The binder covers a patch of two helices and their adjoining loops on the target, a cyclase from Actinomycetota. The binder is a nanobody, numbered sequentially along its chain rather than by an antibody scheme. Every structure and every statement about binding here comes from computation, with no experiment behind it.

Target sequence: MTTLRIEHPTPDYDAWKQVFDADPLGREQSGVRGYRILRSVGDPTLVMIDLDFDSAGEAESFLTRLRVLWQSNPLLTGNPKARVVETAESKDY

Starting nanobody: DVQLQASGGGSVQAGGSLRLSCVASQNISSFLVVGWYRQVPGSQRERVALISNVYTELAGSVEGRFTISRDNAKNSIYLQMNNLKPEDSAVYYCRAIGRNSYWGQGTQVTVSS

The two are predicted to dock like this:
């Protein structure tokens, strides 16, 4: 499993969430198998998003489209950080 | 609130062309992205084309046949559909996505073989 991990400041979470839910790039059609939205407990302006893919190629293609969209987005603040990662180990206790 | 009024649908033979128009009640340049979606009965709405200040994207199934454009002065977006195929038959919706997101009413496109 490959995950695209994104984080960025989100001072207006509800406005950000409306754009996320509108799904302009088409997550499922682009190969996103699932996602998680995480919010920092200690920093209410920080949002983190994990998008899961079957392959790194799909994740990197989607990230390329996201970066172009971010350049045109008047609602985003700060610079998003993004990494394509693979699960090295997972354990439930 | 923003209203989106779509028009230009109709019936056409395969290989033909149609041009859809969508007029917004206020400034579309303030949205992140505007575009066109389509829906056949029993399916979810699928993205057809998107346009922003710096970005244009077409679904693979319509690439090379459809063109999206916008005129910010007229608050309008357009979808030029060429070389239409029966699988392009659907209800087409315009959409504006930003701090708030809006759908237009659908316009039916029917392509006969």

At the start, nanobody L32 in CDR1 lies against target L69 and N73. CDR2 reaches target P24, R65, V68 and S72, while CDR3 meets target D12, A15, A22 and P24. Framework R47 hydrogen-bonds to the backbone of target L25 but sits near target R65, another positive charge. Each mutant is made from, and compared with, the parent sequence, meaning the best nanobody so far.

The first mutant pairs L32I in CDR1 with Y55F in CDR2. L32 touches target L69 and N73, and Y55 rests on target V68. Computed binding goes up, and this becomes the parent sequence. I32 now meets target S72 and N73, F55 covers target V68 and L69, and nanobody V54 gains target Q71. Removing the hydroxyl may suit the ring to these nonpolar helix residues, though either substitution could be responsible.

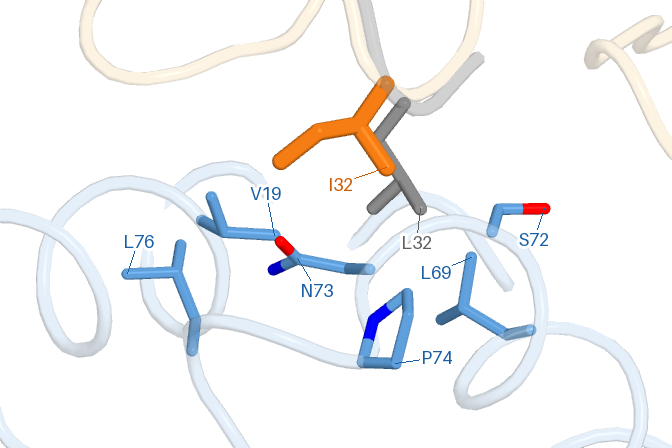
L32I beside target L69, S72 and N73, with the old side chain in gray, the new one in orange and target residues in blue. In every panel, a dashed line is a polar contact in that particular model; a bond that most other predictions lack is treated as absent in the text.

Next come S52A and N53A in CDR2, with N100G in CDR3. S52 hydrogen-bonds to target S72, N53 grazes that same serine, and N100 grazes target Q18. The mutant is predicted to bind more tightly, so all three substitutions are carried forward.

The nanobody settles into a different pose. A52 and V33 lie against target P24, A53 lightly brushes target L69 and S72, and G100 has no lasting contact. I32 trades target S72 for V19, and V54 leaves target Q71. R47 moves away from target R65 and hydrogen-bonds to the backbone of target A22. Nonpolar packing around the proline and relief of charge repulsion are plausible reasons, but no single substitution can take the credit.

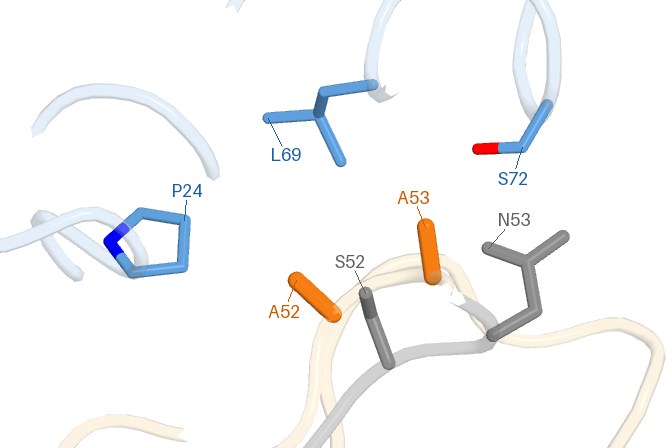
S52A and N53A near target P24, L69 and S72, with the old binder laid onto the new pose.

E57N changes CDR2 alone. E57, which began in a salt bridge with target R65, now lies against target P24 and G26. The substitution is expected to enhance affinity and joins the parent sequence. N57 only skims the target loop from D23 to G26, so added contact does not explain the gain. Removing a negative charge near target D23 and the loop's carbonyls may be what helps.

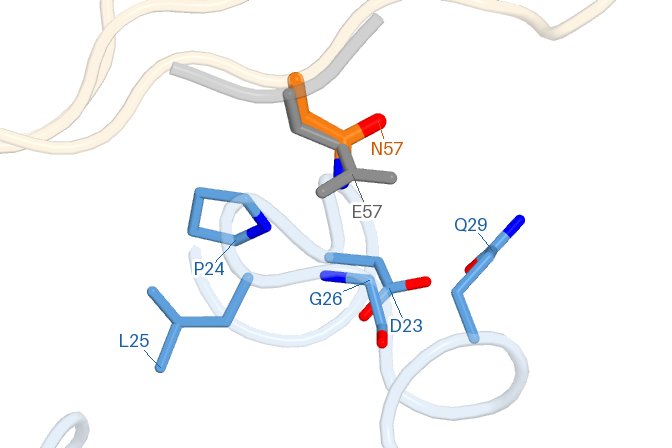
E57N alongside the target loop from D23 to G26.

The next mutant puts leucine in three places: V34L, I97L and R99L. V34 in CDR1 makes no consistent contact, while in CDR3 I97 rests on target Q18 and V19, and R99 on target L75. Computed binding is about unchanged, and the parent sequence stays. L34 remains out of contact, L97 keeps the same partners and L99 moves to target L76. N57 gains a hydrogen bond to the backbone of target D23, while S101 leaves target Q18. Leucine seems an adequate substitute for the packing at both CDR3 sites.

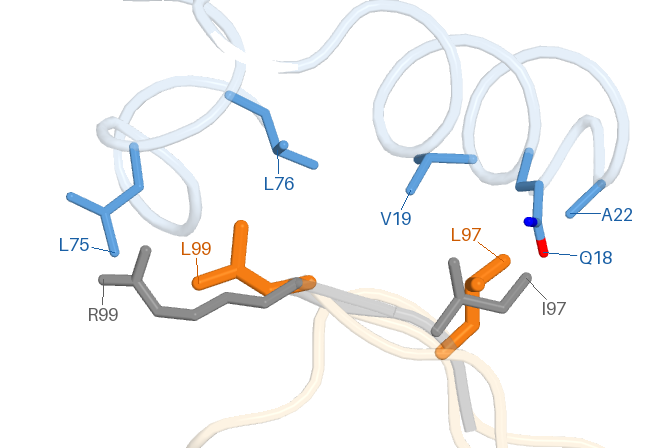
I97L and R99L with target Q18, V19, L75 and L76.

I32Y, L50F and R99K are tried together. I32 sits against target V19 and N73, L50 in CDR2 against target A22, and R99 against target L75. By the model, this mutant is far less likely to bind, and it is dropped. Both rings keep the old contacts, and Y32 adds target L76, but K99 disengages and S101 loses target Q18. Crowding by the rings or lost CDR3 packing could account for the fall.

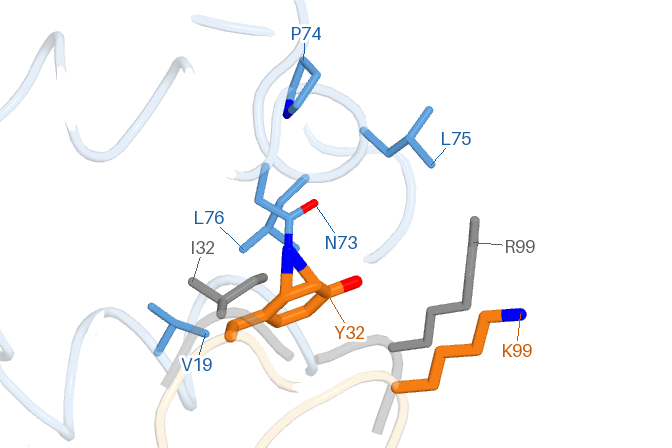
I32Y and R99K among target V19, N73, L75 and L76.

S101L replaces a CDR3 serine that lies against target Q18. Computed binding goes down sharply, so the serine stays. L101 still touches target Q18, and the contacts offer no clear cause. A bulky, nonpolar side chain may fit poorly beside this polar residue, which also hydrogen-bonds to nanobody R95.

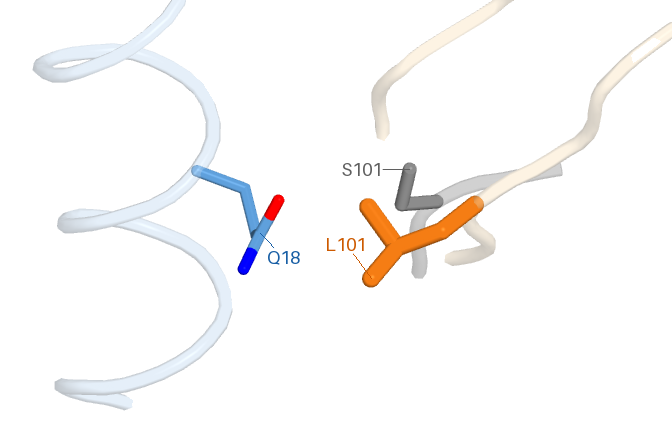
S101L next to target Q18.

I32L and F55Y restore two starting residues, in combination with R99N. I32 contacts target V19 and N73, F55 lies among target L25, R65 and V68, and R99 touches target L75. The result is expected to be a much weaker binder and is set aside. L32 adds target L69 and Y55 keeps the ring's partners, but N99 has no stable contact. The short amide may fail to reach the target's leucine, or the tyrosine hydroxyl may be costly to bury.

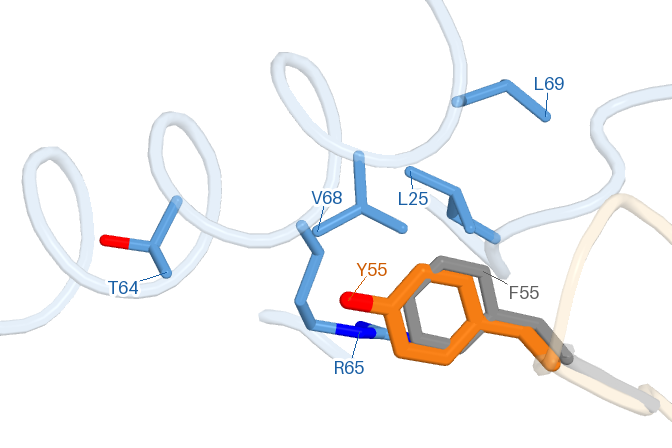
F55Y among target L25, R65 and V68.

L50K and A53S alter CDR2, where L50 rests on target A22 and A53 on target L69. The pair is expected to reduce affinity greatly, and neither is kept. Yet polar contacts appear: K50 forms a salt bridge with target D23, hydrogen-bonds to the backbone of target A22 and D23, and touches target P24, while S53 bonds to target S72. Meanwhile R47 loses its salt bridge and backbone bond to target D23, and R95 its bond to target Q18. The lysine appears to displace R47, so the new bonds come at the expense of existing ones.

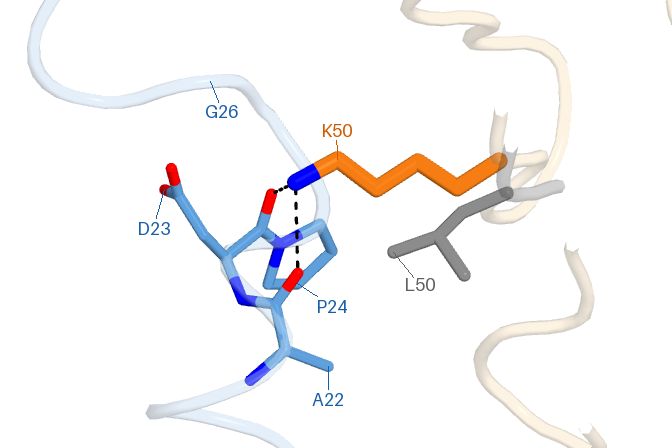
L50K beside target A22, D23 and P24.

A53F puts a ring in place of the methyl group that touches target L69. This mutant is predicted to bind more weakly, and alanine is retained. F53 lies on target V68 and S72, and F55 picks up target L69. The ring probably cannot occupy alanine's spot, and its other contacts seem not to make up for that.

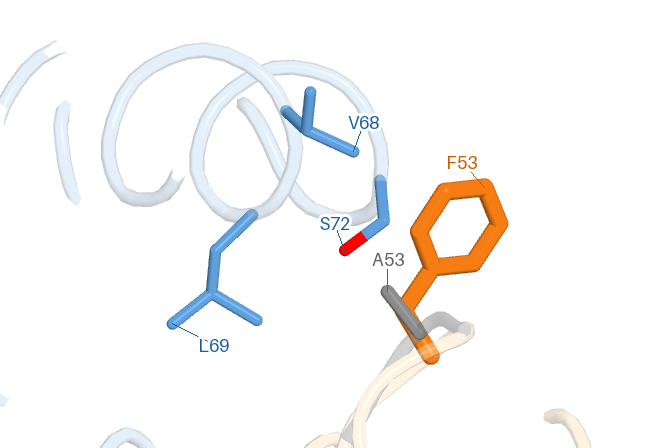
A53F against target V68, L69 and S72.

L50V and I97V each remove a carbon. L50 contacts target A22, and I97 contacts target Q18 and V19. Computed binding goes down, leaving the parent sequence in place. V97 holds the same partners, whereas V50 only grazes target P24. Nanobody V33 reaches target A22, and L58 gains a backbone hydrogen bond with target Q29. Lost reach at position 50 is a plausible cause, though it is not tested alone.

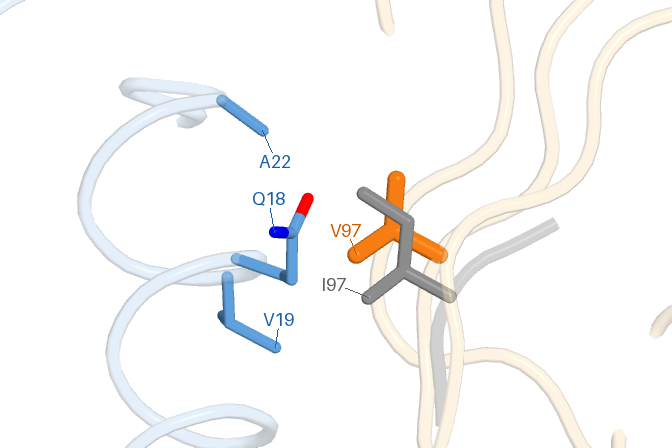
I97V with target Q18, V19 and A22.

In CDR1, S30N accompanies V33T. S30 has no regular partner, and V33 presses against target P24. The model makes this mutant much less likely to bind, and it is discarded. N30 stays out of contact, while T33 only brushes target V19 and P24. Threonine has nearly valine's shape but swaps a methyl for a hydroxyl, which may spoil a nonpolar contact with the proline.

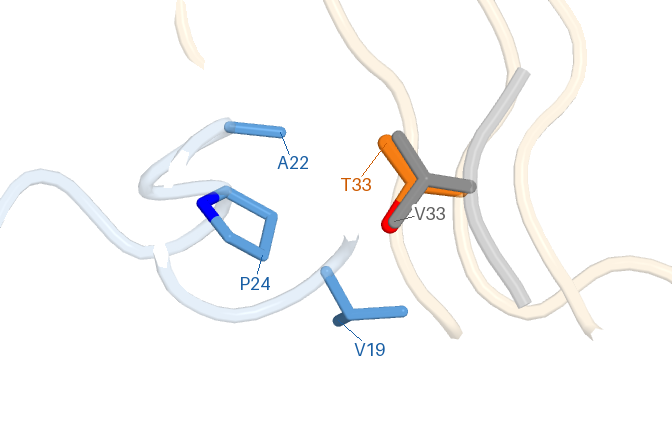
V33T near target V19, A22 and P24.

F55W and I97M act on separate parts of the interface: F55 meets target L25, R65 and V68, and I97 meets target Q18 and V19. Predicted binding is far weaker, and the parent sequence stands. The model finds no reliable placement for the mutant, so its contacts cannot be read. The indole may be too large for the site, or flexible methionine may pack less well than a branched side chain.

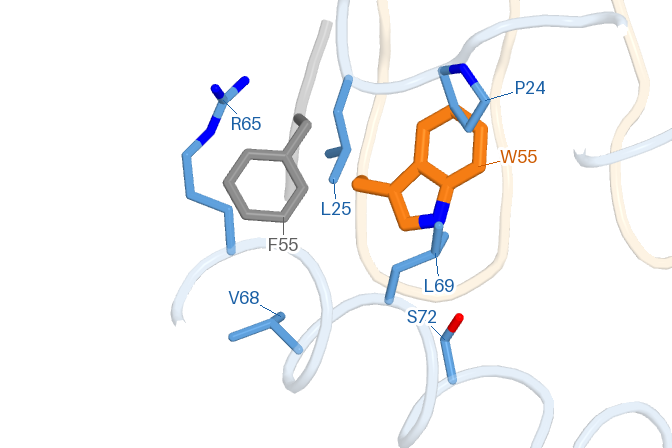
F55W with target L25, R65, V68 and L69.

N57T comes with I97D. N57 skims target D23 to G26, and I97 covers target Q18 and V19. Computed binding falls steeply, and both substitutions are left behind. T57 gains a hydrogen bond to the backbone of target P24, but D97 scarcely reaches target Q18, V19 and A22. L50 also loses target A22, and S101 loses target Q18. A carboxylate is probably a poor partner for the target's valine, since it must shed water with no opposite charge to compensate.

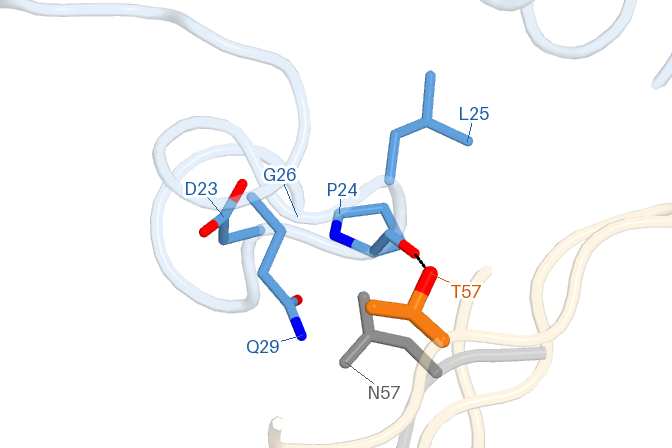
N57T beside target D23, P24, L25 and G26.

Another mutant combines I32V, L58Y and I97L. I32 touches target V19 and N73, L58 in CDR2 has no persistent contact, and I97 touches target Q18 and V19. It is predicted to bind about as tightly as the parent sequence, which is kept. V32 and L97 preserve their positions' contacts, Y58 just reaches target Q29, and S101 slips off target Q18. The surface around target V19 appears to accept some exchange among branched aliphatic residues.

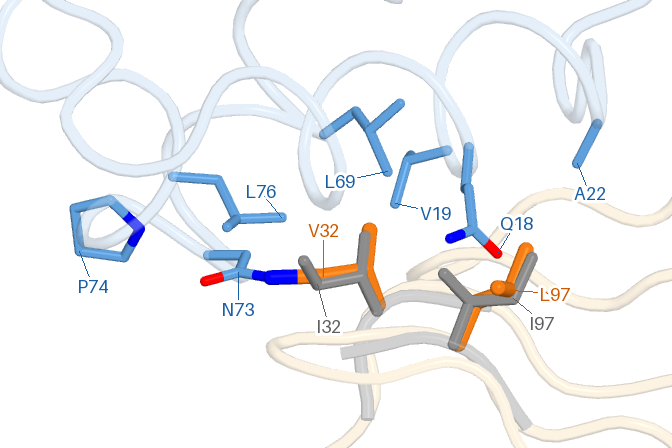
I32V and I97L around target Q18, V19 and N73.

A52S, I97L and S101N follow. A52 lies on target P24, I97 on target Q18 and V19, and S101 on target Q18. Together they are expected to cut affinity substantially, and none is adopted. S52 loses steady contact, although L97 keeps its partners and N101 adds a hydrogen bond to target Q18. Within CDR2, F55 shifts from target V68 to P24, and V54 takes up target V68. Since I97L appears in mutants with unchanged computed binding, suspicion falls on the other two substitutions.

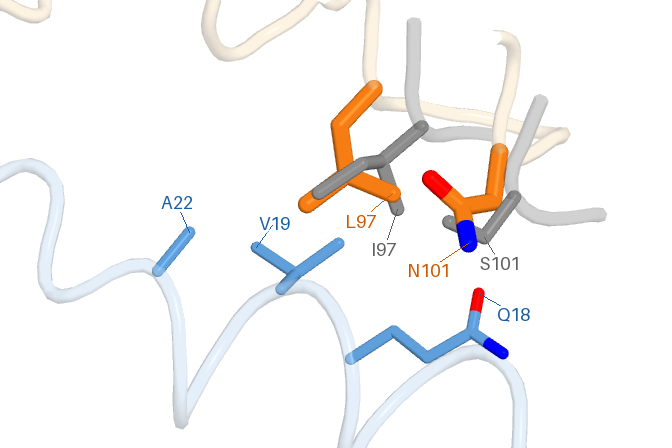
I97L and S101N with target Q18, V19 and A22.

I32R, F55Y and I97E replace three nonpolar residues. I32 contacts target V19 and N73, F55 contacts target L25, R65 and V68, and I97 contacts target Q18 and V19. This mutant is far less likely to bind, by the model, and is not taken further. No trustworthy pose emerges. Placing two charges where hydrocarbon covered target V19 is a likely problem, and the added hydroxyl may contribute.

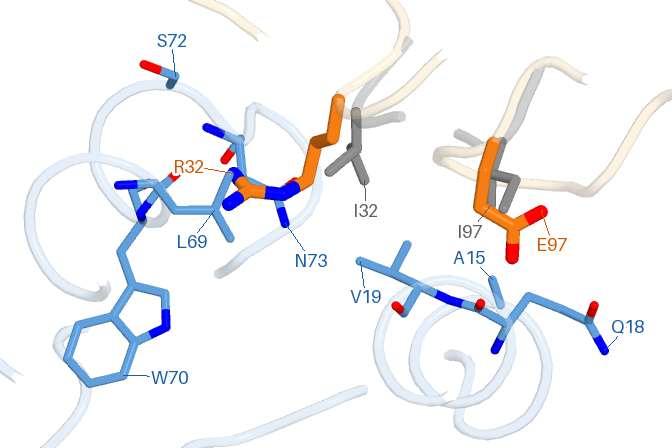
I32R and I97E near target Q18, V19 and N73, with the mutant laid onto the earlier design's pose.

V33A, F55N and S101Y change one residue in each CDR. V33 rests on target P24, F55 on target L25, R65 and V68, and S101 on target Q18. A much weaker binder is expected, so the parent sequence holds. The pose is too uncertain to assign contacts. Two substitutions remove nonpolar surface and the third adds bulk at position 101, as S101L does, so any of them could matter.

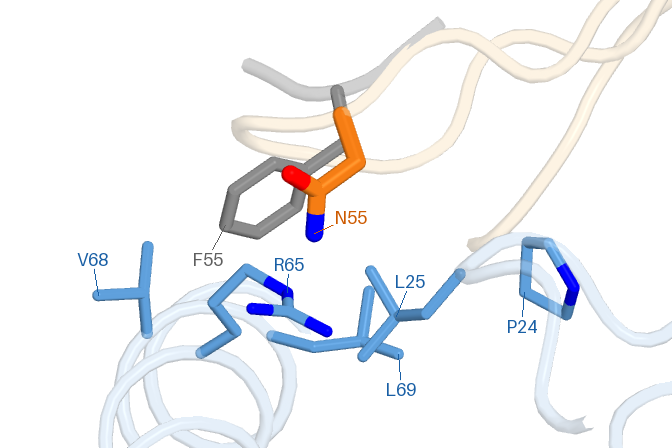
F55N near target L25, R65 and V68, with the mutant superimposed on the earlier design's pose.

A52S and I97L are now tried with S101 left intact. A52 touches target P24, and I97 touches target Q18 and V19. Computed binding goes down by a large margin, and the mutant is not kept. S52 only grazes target P24 and L69, while L97 retains its contacts. New hydrogen bonds from N57 to the backbone of target D23 and from S101 to target Q18 do not compensate. Given the apparent tolerance for I97L, A52S is the likely cause, perhaps because its hydroxyl disturbs a close fit against the proline.

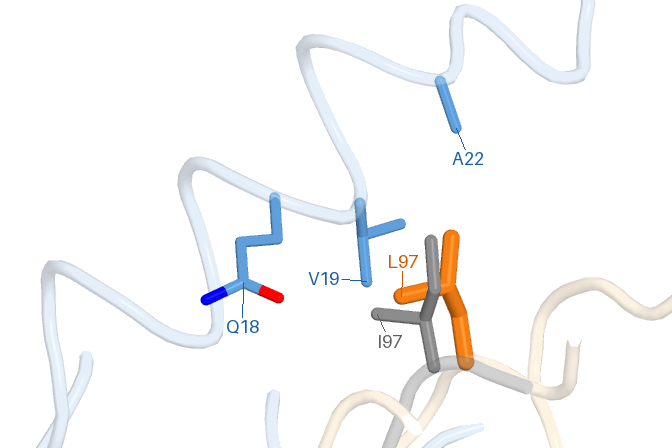
I97L beside target Q18, V19 and A22.

The best design overall is the parent sequence reached with E57N, carrying L32I, S52A, N53A, Y55F, E57N and N100G. It is predicted to bind far more tightly than the starting nanobody, and its interface is modelled with confidence.

Final nanobody: DVQLQASGGGSVQAGGSLRLSCVASQNISSFIVVGWYRQVPGSQRERVALIAAVFTNLAGSVEGRFTISRDNAKNSIYLQMNNLKPEDSAVYYCRAIGRGSYWGQGTQVTVSS

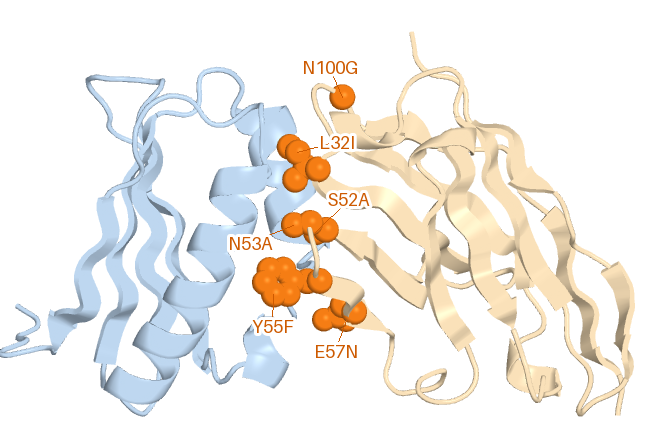
The whole final complex, with the target in pale blue, the binder in pale orange and the side chains that differ from the start as orange spheres.

Against this target, the predictions favor a nonpolar binder surface with closely fitted side chains, though much of the evidence comes from combined substitutions. Target V19 is best covered by branched aliphatic residues: isoleucine or valine at nanobody position 32, and isoleucine or leucine at 97. Target A22 and P24 suit nanobody V33, L50 and a small A52. Nanobody A53 fits against target L69, and F55 spans target L25, R65 and V68. At position 99, reaching target L75 or L76 seems to matter more than charge.

Around this core, the predictions favor keeping nanobody R47 paired with target D23 and R95 bonded to target Q18, with neutral asparagine at 57 and a small serine at 101. They disfavor bulk at 53 or 101, polar or charged groups in the nonpolar core, and a lysine at 50 that competes with R47. Extra hydrogen bonds do not raise computed binding when they come at the cost of this packing or of the bonds already in place.